The binder covers a stretch of strands and adjoining loops on a LytTr DNA-binding domain protein from Erysipelotrichales. Aromatic and aliphatic side chains lie exposed on this surface among several glutamates, and one part of it is rich in arginines. The binder is a 78-residue minibinder.

Target sequence: MKVLIECEEDNELEVVIRCNKIDDEVRRIISLFEDKHFIIGKLDNRSYQIKIDDIYYLEANEDRAFIYCEDKVYETSLRLYELEDQLDPRLFVRISKSILLNLNKLDNVRALLNGRYEALLINRERLIITRHYVSSFKEKFGM

Starting binder sequence: QEEKFKPKFKLPWPEYREKLAEHRKELLKELKEIKKKGGKKELEKIAKEKLEEFHKKHGGPYISENLIEAILVELEEQ

This is the structural model for those sequences.
């Protein structure tokens, strides 16, 4: 199997599979791209496929987690650690005991007293990065 | 399947955020007056109680401890 990477400034991400037949190996490769784009959330007794790119942050409360998007908040039965295992660790960073933040939704941060930070999201929400999580946040944010 | 996992929103999430922001401004004014009278140890409790009242009126997913901390941070900066 050969892998070719052509990186140009204006390229969109694409995957090209050249094969002599569509077998189970090809189907497994295709399924990797179909299964990585959403998680399931519930709202008003309905289940939704939530695009990971639409998630601002996730917050655990007791035995549940909530998925905050631009216009809606969904509920999931997954625990925060299970969500961390499914999400890209370069983009979703733990900022407190209970919150995973999508760095693509972060506008800016500022330092606070007592070694904390305030995160301003692009929808104007403000979240606190608590002291225990500041070092790991800074590393992933590039500070 | 847990029977008590369905928070009810009485407002769309963007409108909920706007009302919460307005409530937060009024809460900060109240907390500032309490702080002046030397009630620092009760500030977190009062903030939580007032947010619980907001949640009962408007619904929403829950009372966030992170939100309470953000309000107390803003109070300390003033």

Every structure and effect described here is a prediction, with no binding measurement behind it. At the start, the binder meets the target through its N-terminal loop, helix 1, the loop around Y62, and helix 3 with its short tail. Each mutant is made from and compared with the template, the best design so far.

## R17Y

R17Y, in helix 1, is far inferior to the starting design by the score. The arginine hydrogen-bonds to the backbone of target E70 and lies against N123 and E125, whereas tyrosine keeps only the E125 contact. Binder W13 also loses its hydrogen bond to the backbone of target C69, so a rigid ring probably fits this polar spot poorly.

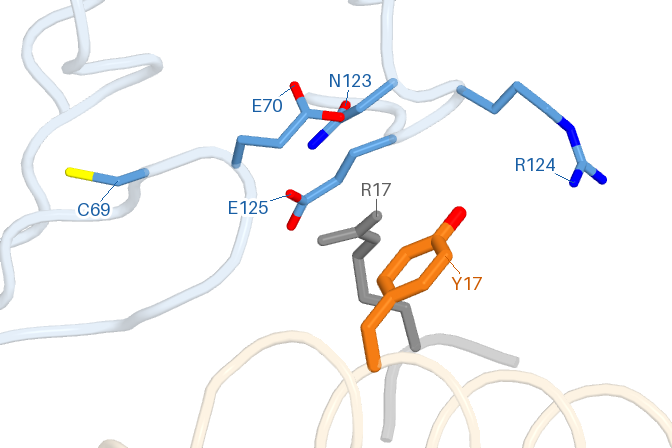
R17Y, with the old side chain in gray, the new one in orange, and target residues including E70, N123 and E125 in blue. Here and below, any dashes link polar atoms that lie close in one sampled model; the discussion ignores those that don't recur across predictions.

## Y62V

Y62V, in the loop before helix 3, leaves the score about level, and the template stays. Tyrosine hydrogen-bonds to target E59 and rests against E59, N61 and F66. Valine reaches only N61, but new hydrogen bonds elsewhere, including one from the backbone of binder I63 to target N61, may compensate.

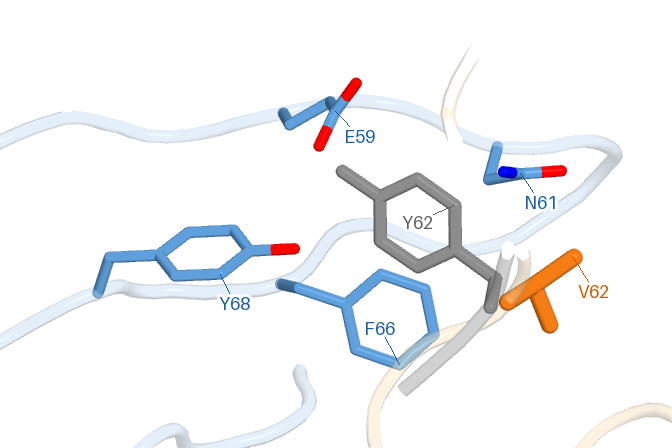
Y62V beside target E59, N61, F66 and Y68.

## N66T

By the score, N66T in helix 3 is far inferior. Asparagine sits against target I99 and I128 and hydrogen-bonds to the I128 backbone. Threonine retains only I99, and binder E69 also loses touch with target I128. The shorter, branched side chain seems unable to reach the strand's backbone.

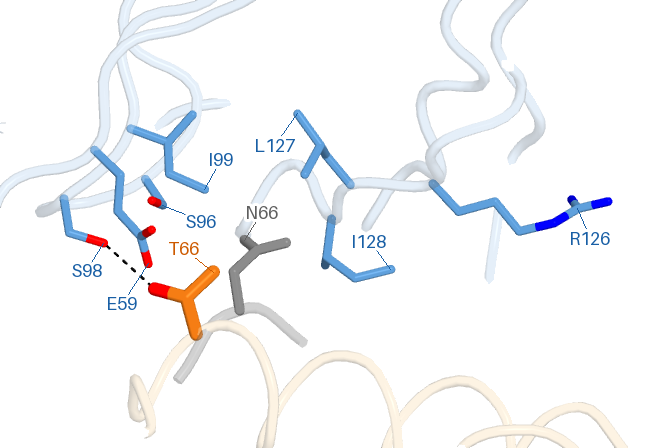
N66T with target residues including I99, L127 and I128.

## N66W

The N66W mutant is inferior by the score. Tryptophan spreads over target E59, S98, I99 and L127 and hydrogen-bonds to E59, but gives up I128. Both replacements lose the bond to the I128 backbone, which suggests that broader contact does not fully replace this interaction.

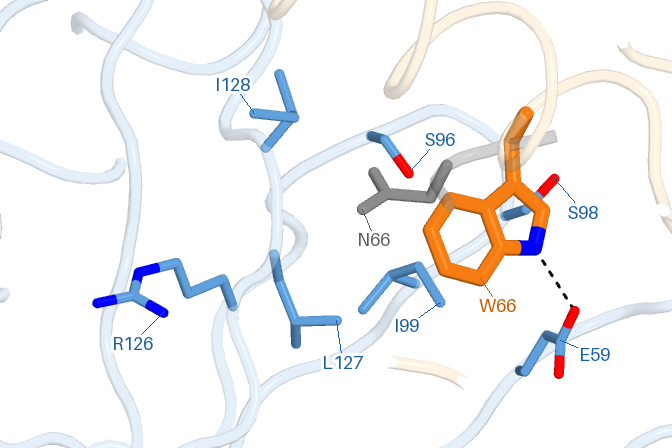
N66W among target residues including E59, S98, I99, L127 and I128.

## Y62N

Y62N scores on a par with the template and is not kept. Asparagine still touches target N61 and F66 but loses E59, while contacts shift in the binder's N-terminal loop and helix 1. As with valine, the hydrogen bond from position 62 to target E59 appears dispensable.

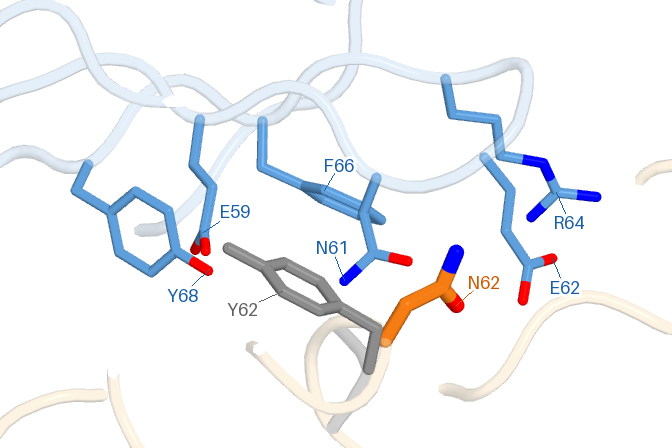
Y62N near target residues including E59, N61 and F66.

## W13I

Mutation W13I, in helix 1, gives a design far inferior by the score. Tryptophan spans target Y68, D71, K72, V73 and E125 and hydrogen-bonds to the C69 backbone. Isoleucine touches just D71 and K72. It has neither the broad ring nor its NH donor, which probably accounts for the drop.

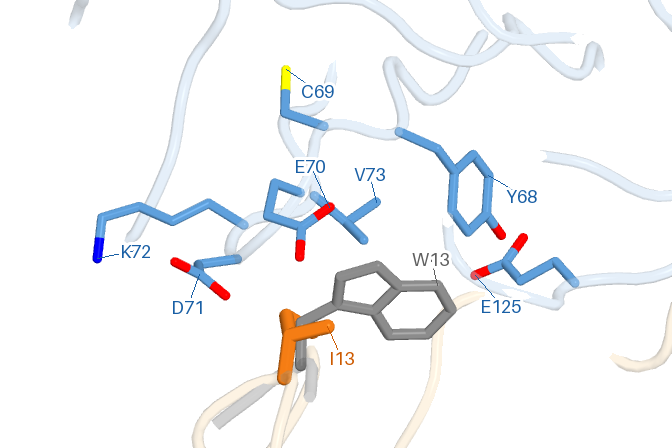
W13I with target Y68 through V73 and E125.

## A70V

With A70V in helix 3, the score is essentially unchanged and alanine stays. Valine extends the contact from target I128 to R126 and L127. Meanwhile binder W13 and R17 lose their bonds to the backbone of target C69 and E70, and R17 gains one to target N123. These gains and losses may cancel.

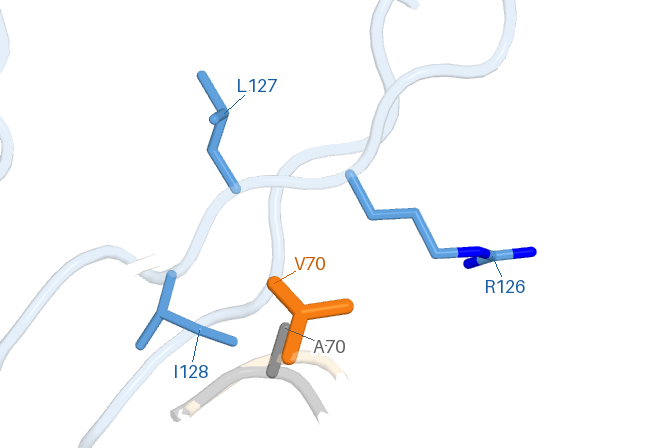
A70V facing target R126, L127 and I128.

## R17K

R17K is about equal to the template by the score and is not carried forward. Lysine gives up arginine's contacts with target E70 and N123 but forms a salt bridge with E125. Set beside the tyrosine result, this suggests that a long, flexible, positive side chain suits these acidic surroundings.

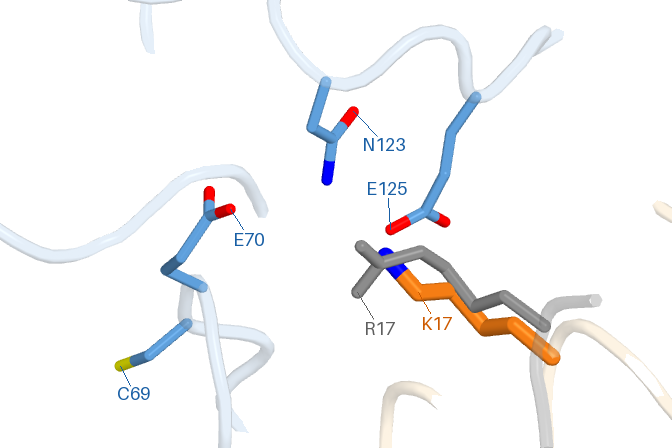
R17K beside target C69, E70, N123 and E125.

## Y62F

Y62F is superior by the score and becomes the template. Phenylalanine keeps the contacts with target E59, N61 and F66 without the hydrogen bond to E59. Valine and asparagine also drop that bond but cover less surface, so a full ring with no hydroxyl to strip of water may be the better fit. The gain comes despite binder F5 and P7 losing their packing against target R64 and F66, respectively.

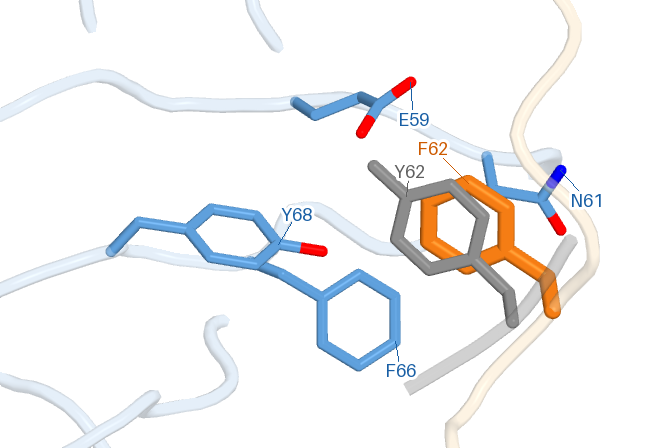
Y62F beside target E59, N61, F66 and Y68.

## E77A

E77A, in the C-terminal tail, makes little difference to the score, so the Y62F template stands. Alanine only grazes target R110, with which glutamate forms a salt bridge. The bridge from binder E76 to target R116 also goes, while binder V73 gains contact with target I128. The tail's charge pairs seem to add little on balance.

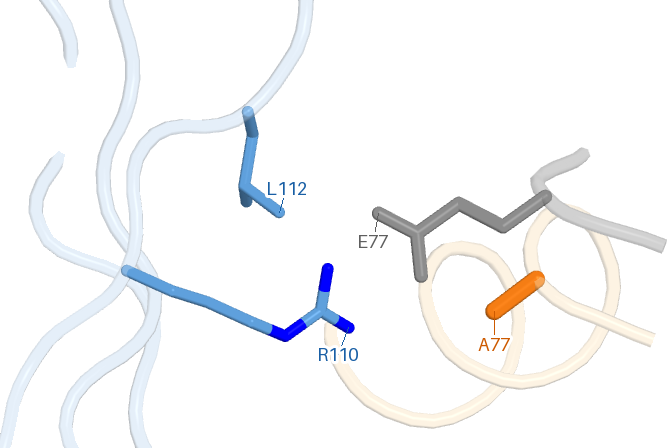
E77A near target R110 and L112.

## S64N

S64N, in the loop before helix 3, is inferior by a wide margin in the score. Serine hydrogen-bonds to target E59, while asparagine makes no lasting contact with the target. Since F62 cannot donate a side-chain bond to that carboxylate, the small serine hydroxyl may be especially useful in this template.

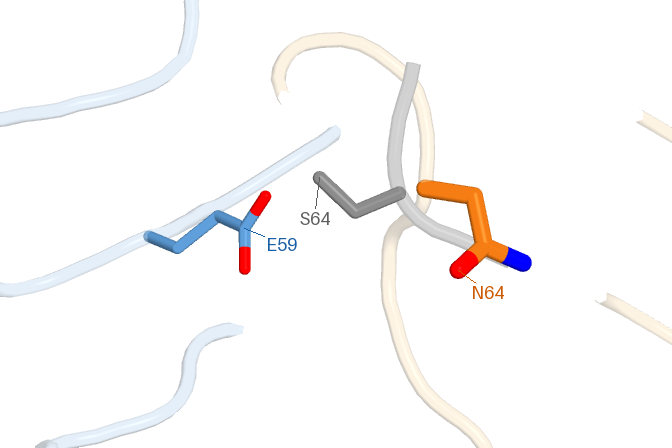
S64N with target E59.

## E69P

The score rates E69P, within helix 3, far inferior. Glutamate forms a salt bridge with target R116 and leans on I128, but proline scarcely reaches either. Binder E76 loses its bridge to R116 as well. Proline lacks a backbone NH, so strain in the helix may add to the cost of the missing charge.

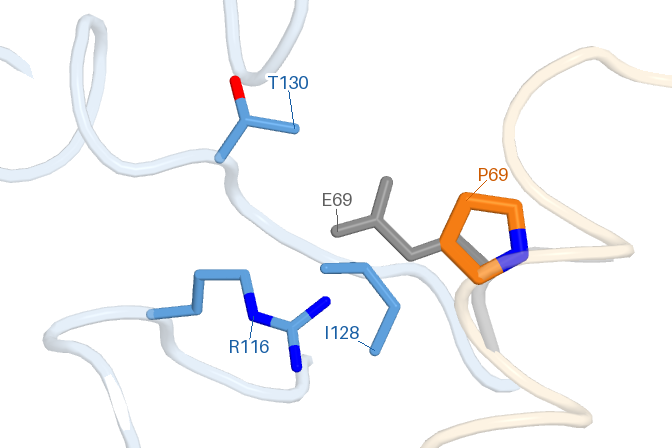
E69P opposite target R116, I128 and T130.

## F9L

F9L, in the N-terminal loop, proves inferior by the score. Phenylalanine rests on target V73, whereas leucine has no stable hold on the target. A new contact between binder P61 and target Y68 does not make up the difference. Both side chains are hydrophobic, so the ring's reach is probably what matters.

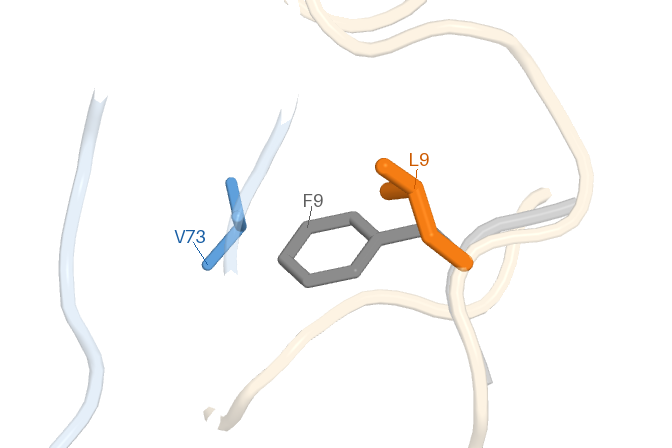
F9L next to target V73.

## E77D

The E77D mutant roughly ties with the template by the score and is set aside. Aspartate preserves the salt bridge with target R110, although binder E76 loses its bridge to target R116. Alanine fares similarly without any charge, so position 77 appears tolerant.

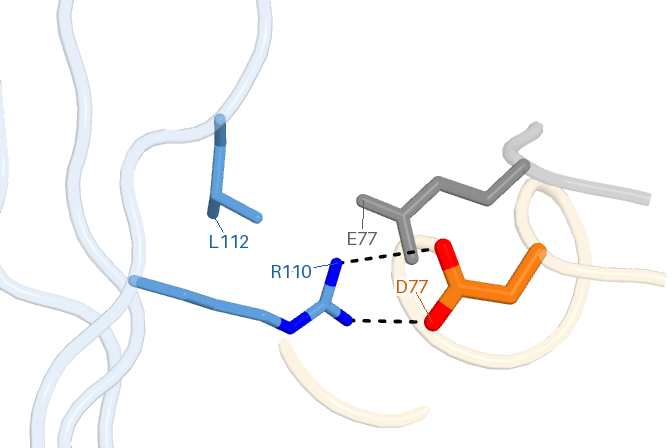
E77D near target R110 and L112.

## A70S

By the score A70S is superior, and it joins Y62F in the template. Serine touches target I128 as alanine does, with no new hydrogen bond to the target, so its own contacts do not explain the gain. Elsewhere, binder R17 gains a salt bridge with target E70, and binder V73 and E77 gain contact with target R116 and L113, respectively. A subtle change in how the binder sits may be responsible.

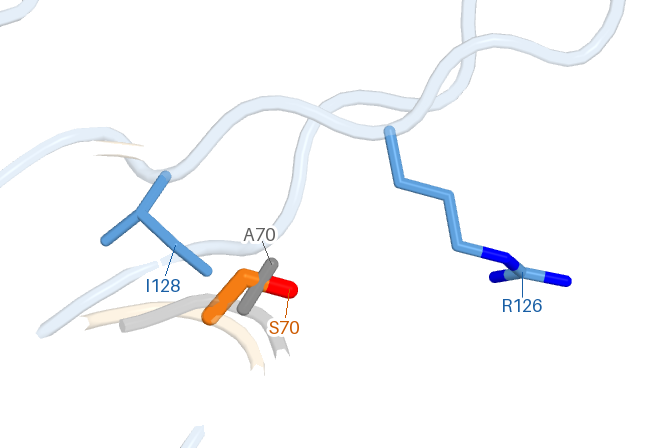
A70S facing target R126 and I128.

## S70R

S70R is far inferior to the new template by the score. Arginine keeps the contact with target I128 but presses against target R126, bringing like charges together. Binder K8 and R17 also lose their salt bridges to target D44 and E70. Because alanine, valine and serine are all accommodated, repulsion and excess length are the likely causes.

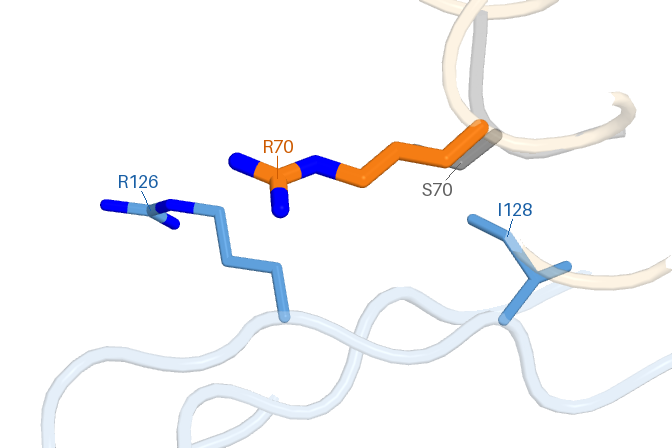
S70R facing target R126 and I128.

## K48R

K48R, in helix 2, is neutral by the score and is not adopted. Neither lysine nor arginine has a persistent contact with the target, and the charge is conserved, so there is little reason to expect an effect.

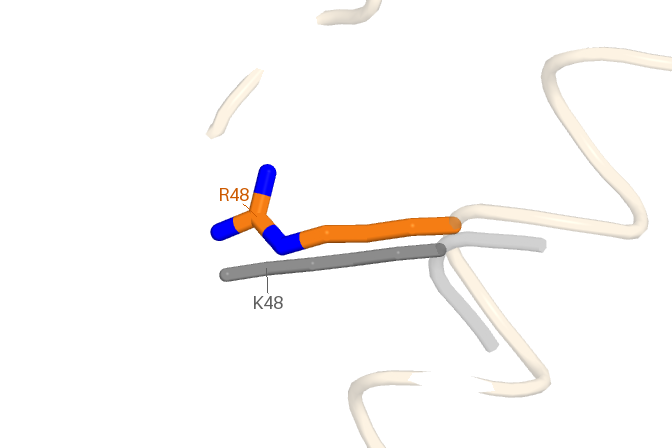
K48R, with no target residue close enough to be drawn.

## V73K

V73K, in the binder's helix 3, comes out far inferior by the score. Valine lies against target L112 and R116. Lysine loses L112 and places a positive charge near R116, whose salt bridge with binder E76 disappears. The mutation probably trades useful nonpolar packing for repulsion, and the template keeps its valine.

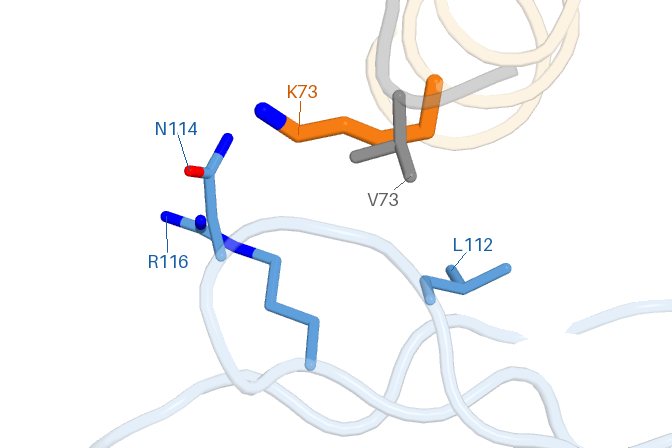
Binder V73K beside target L112, N114 and R116.

## The final design and what the target wants

The best design carries Y62F and A70S. It is far superior to the start by the score, and its interface is predicted with confidence.

Final binder sequence: QEEKFKPKFKLPWPEYREKLAEHRKELLKELKEIKKKGGKKELEKIAKEKLEEFHKKHGGPFISENLIESILVELEEQ

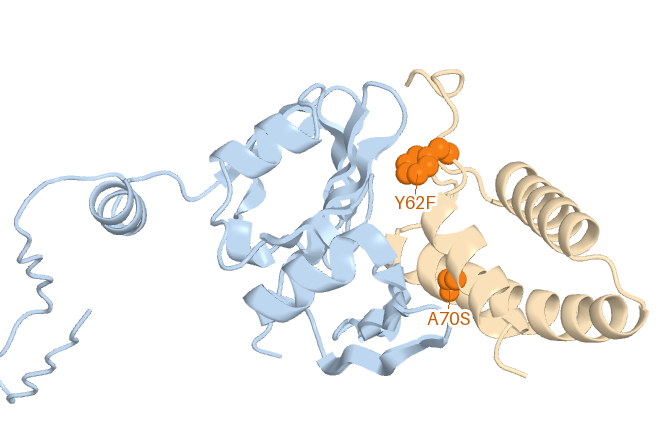
The whole final complex, with the target in pale blue, the binder in pale orange, and the side chains changed by Y62F and A70S as orange spheres.

In the binder's N-terminal region, the predictions favor aromatic side chains at F9 and W13, covering target V73 and its neighbors. They also favor arginine or lysine at position 17, near the target's acidic E70 and E125. In the loop before helix 3, the preference is for phenylalanine at 62, against target N61 and F66, with serine at 64 supplying the hydrogen bond to target E59.

Along helix 3, the predictions favor asparagine at 66 to bond with the backbone of target I128, glutamate at 69 to pair with target R116, a small residue at 70 (serine does best of those tried), and nonpolar valine at 73 against target L112. Binder positions 48 and 77 tolerate the mutations tried.

For predicted binding, the changes to avoid are replacing the rings at 9 and 13 with aliphatic groups, putting tyrosine at 17, disturbing the hydrogen bonds from 64 and 66, and introducing proline at 69. Positive charge is also disfavored at 70 and 73, which face target R126 and R116.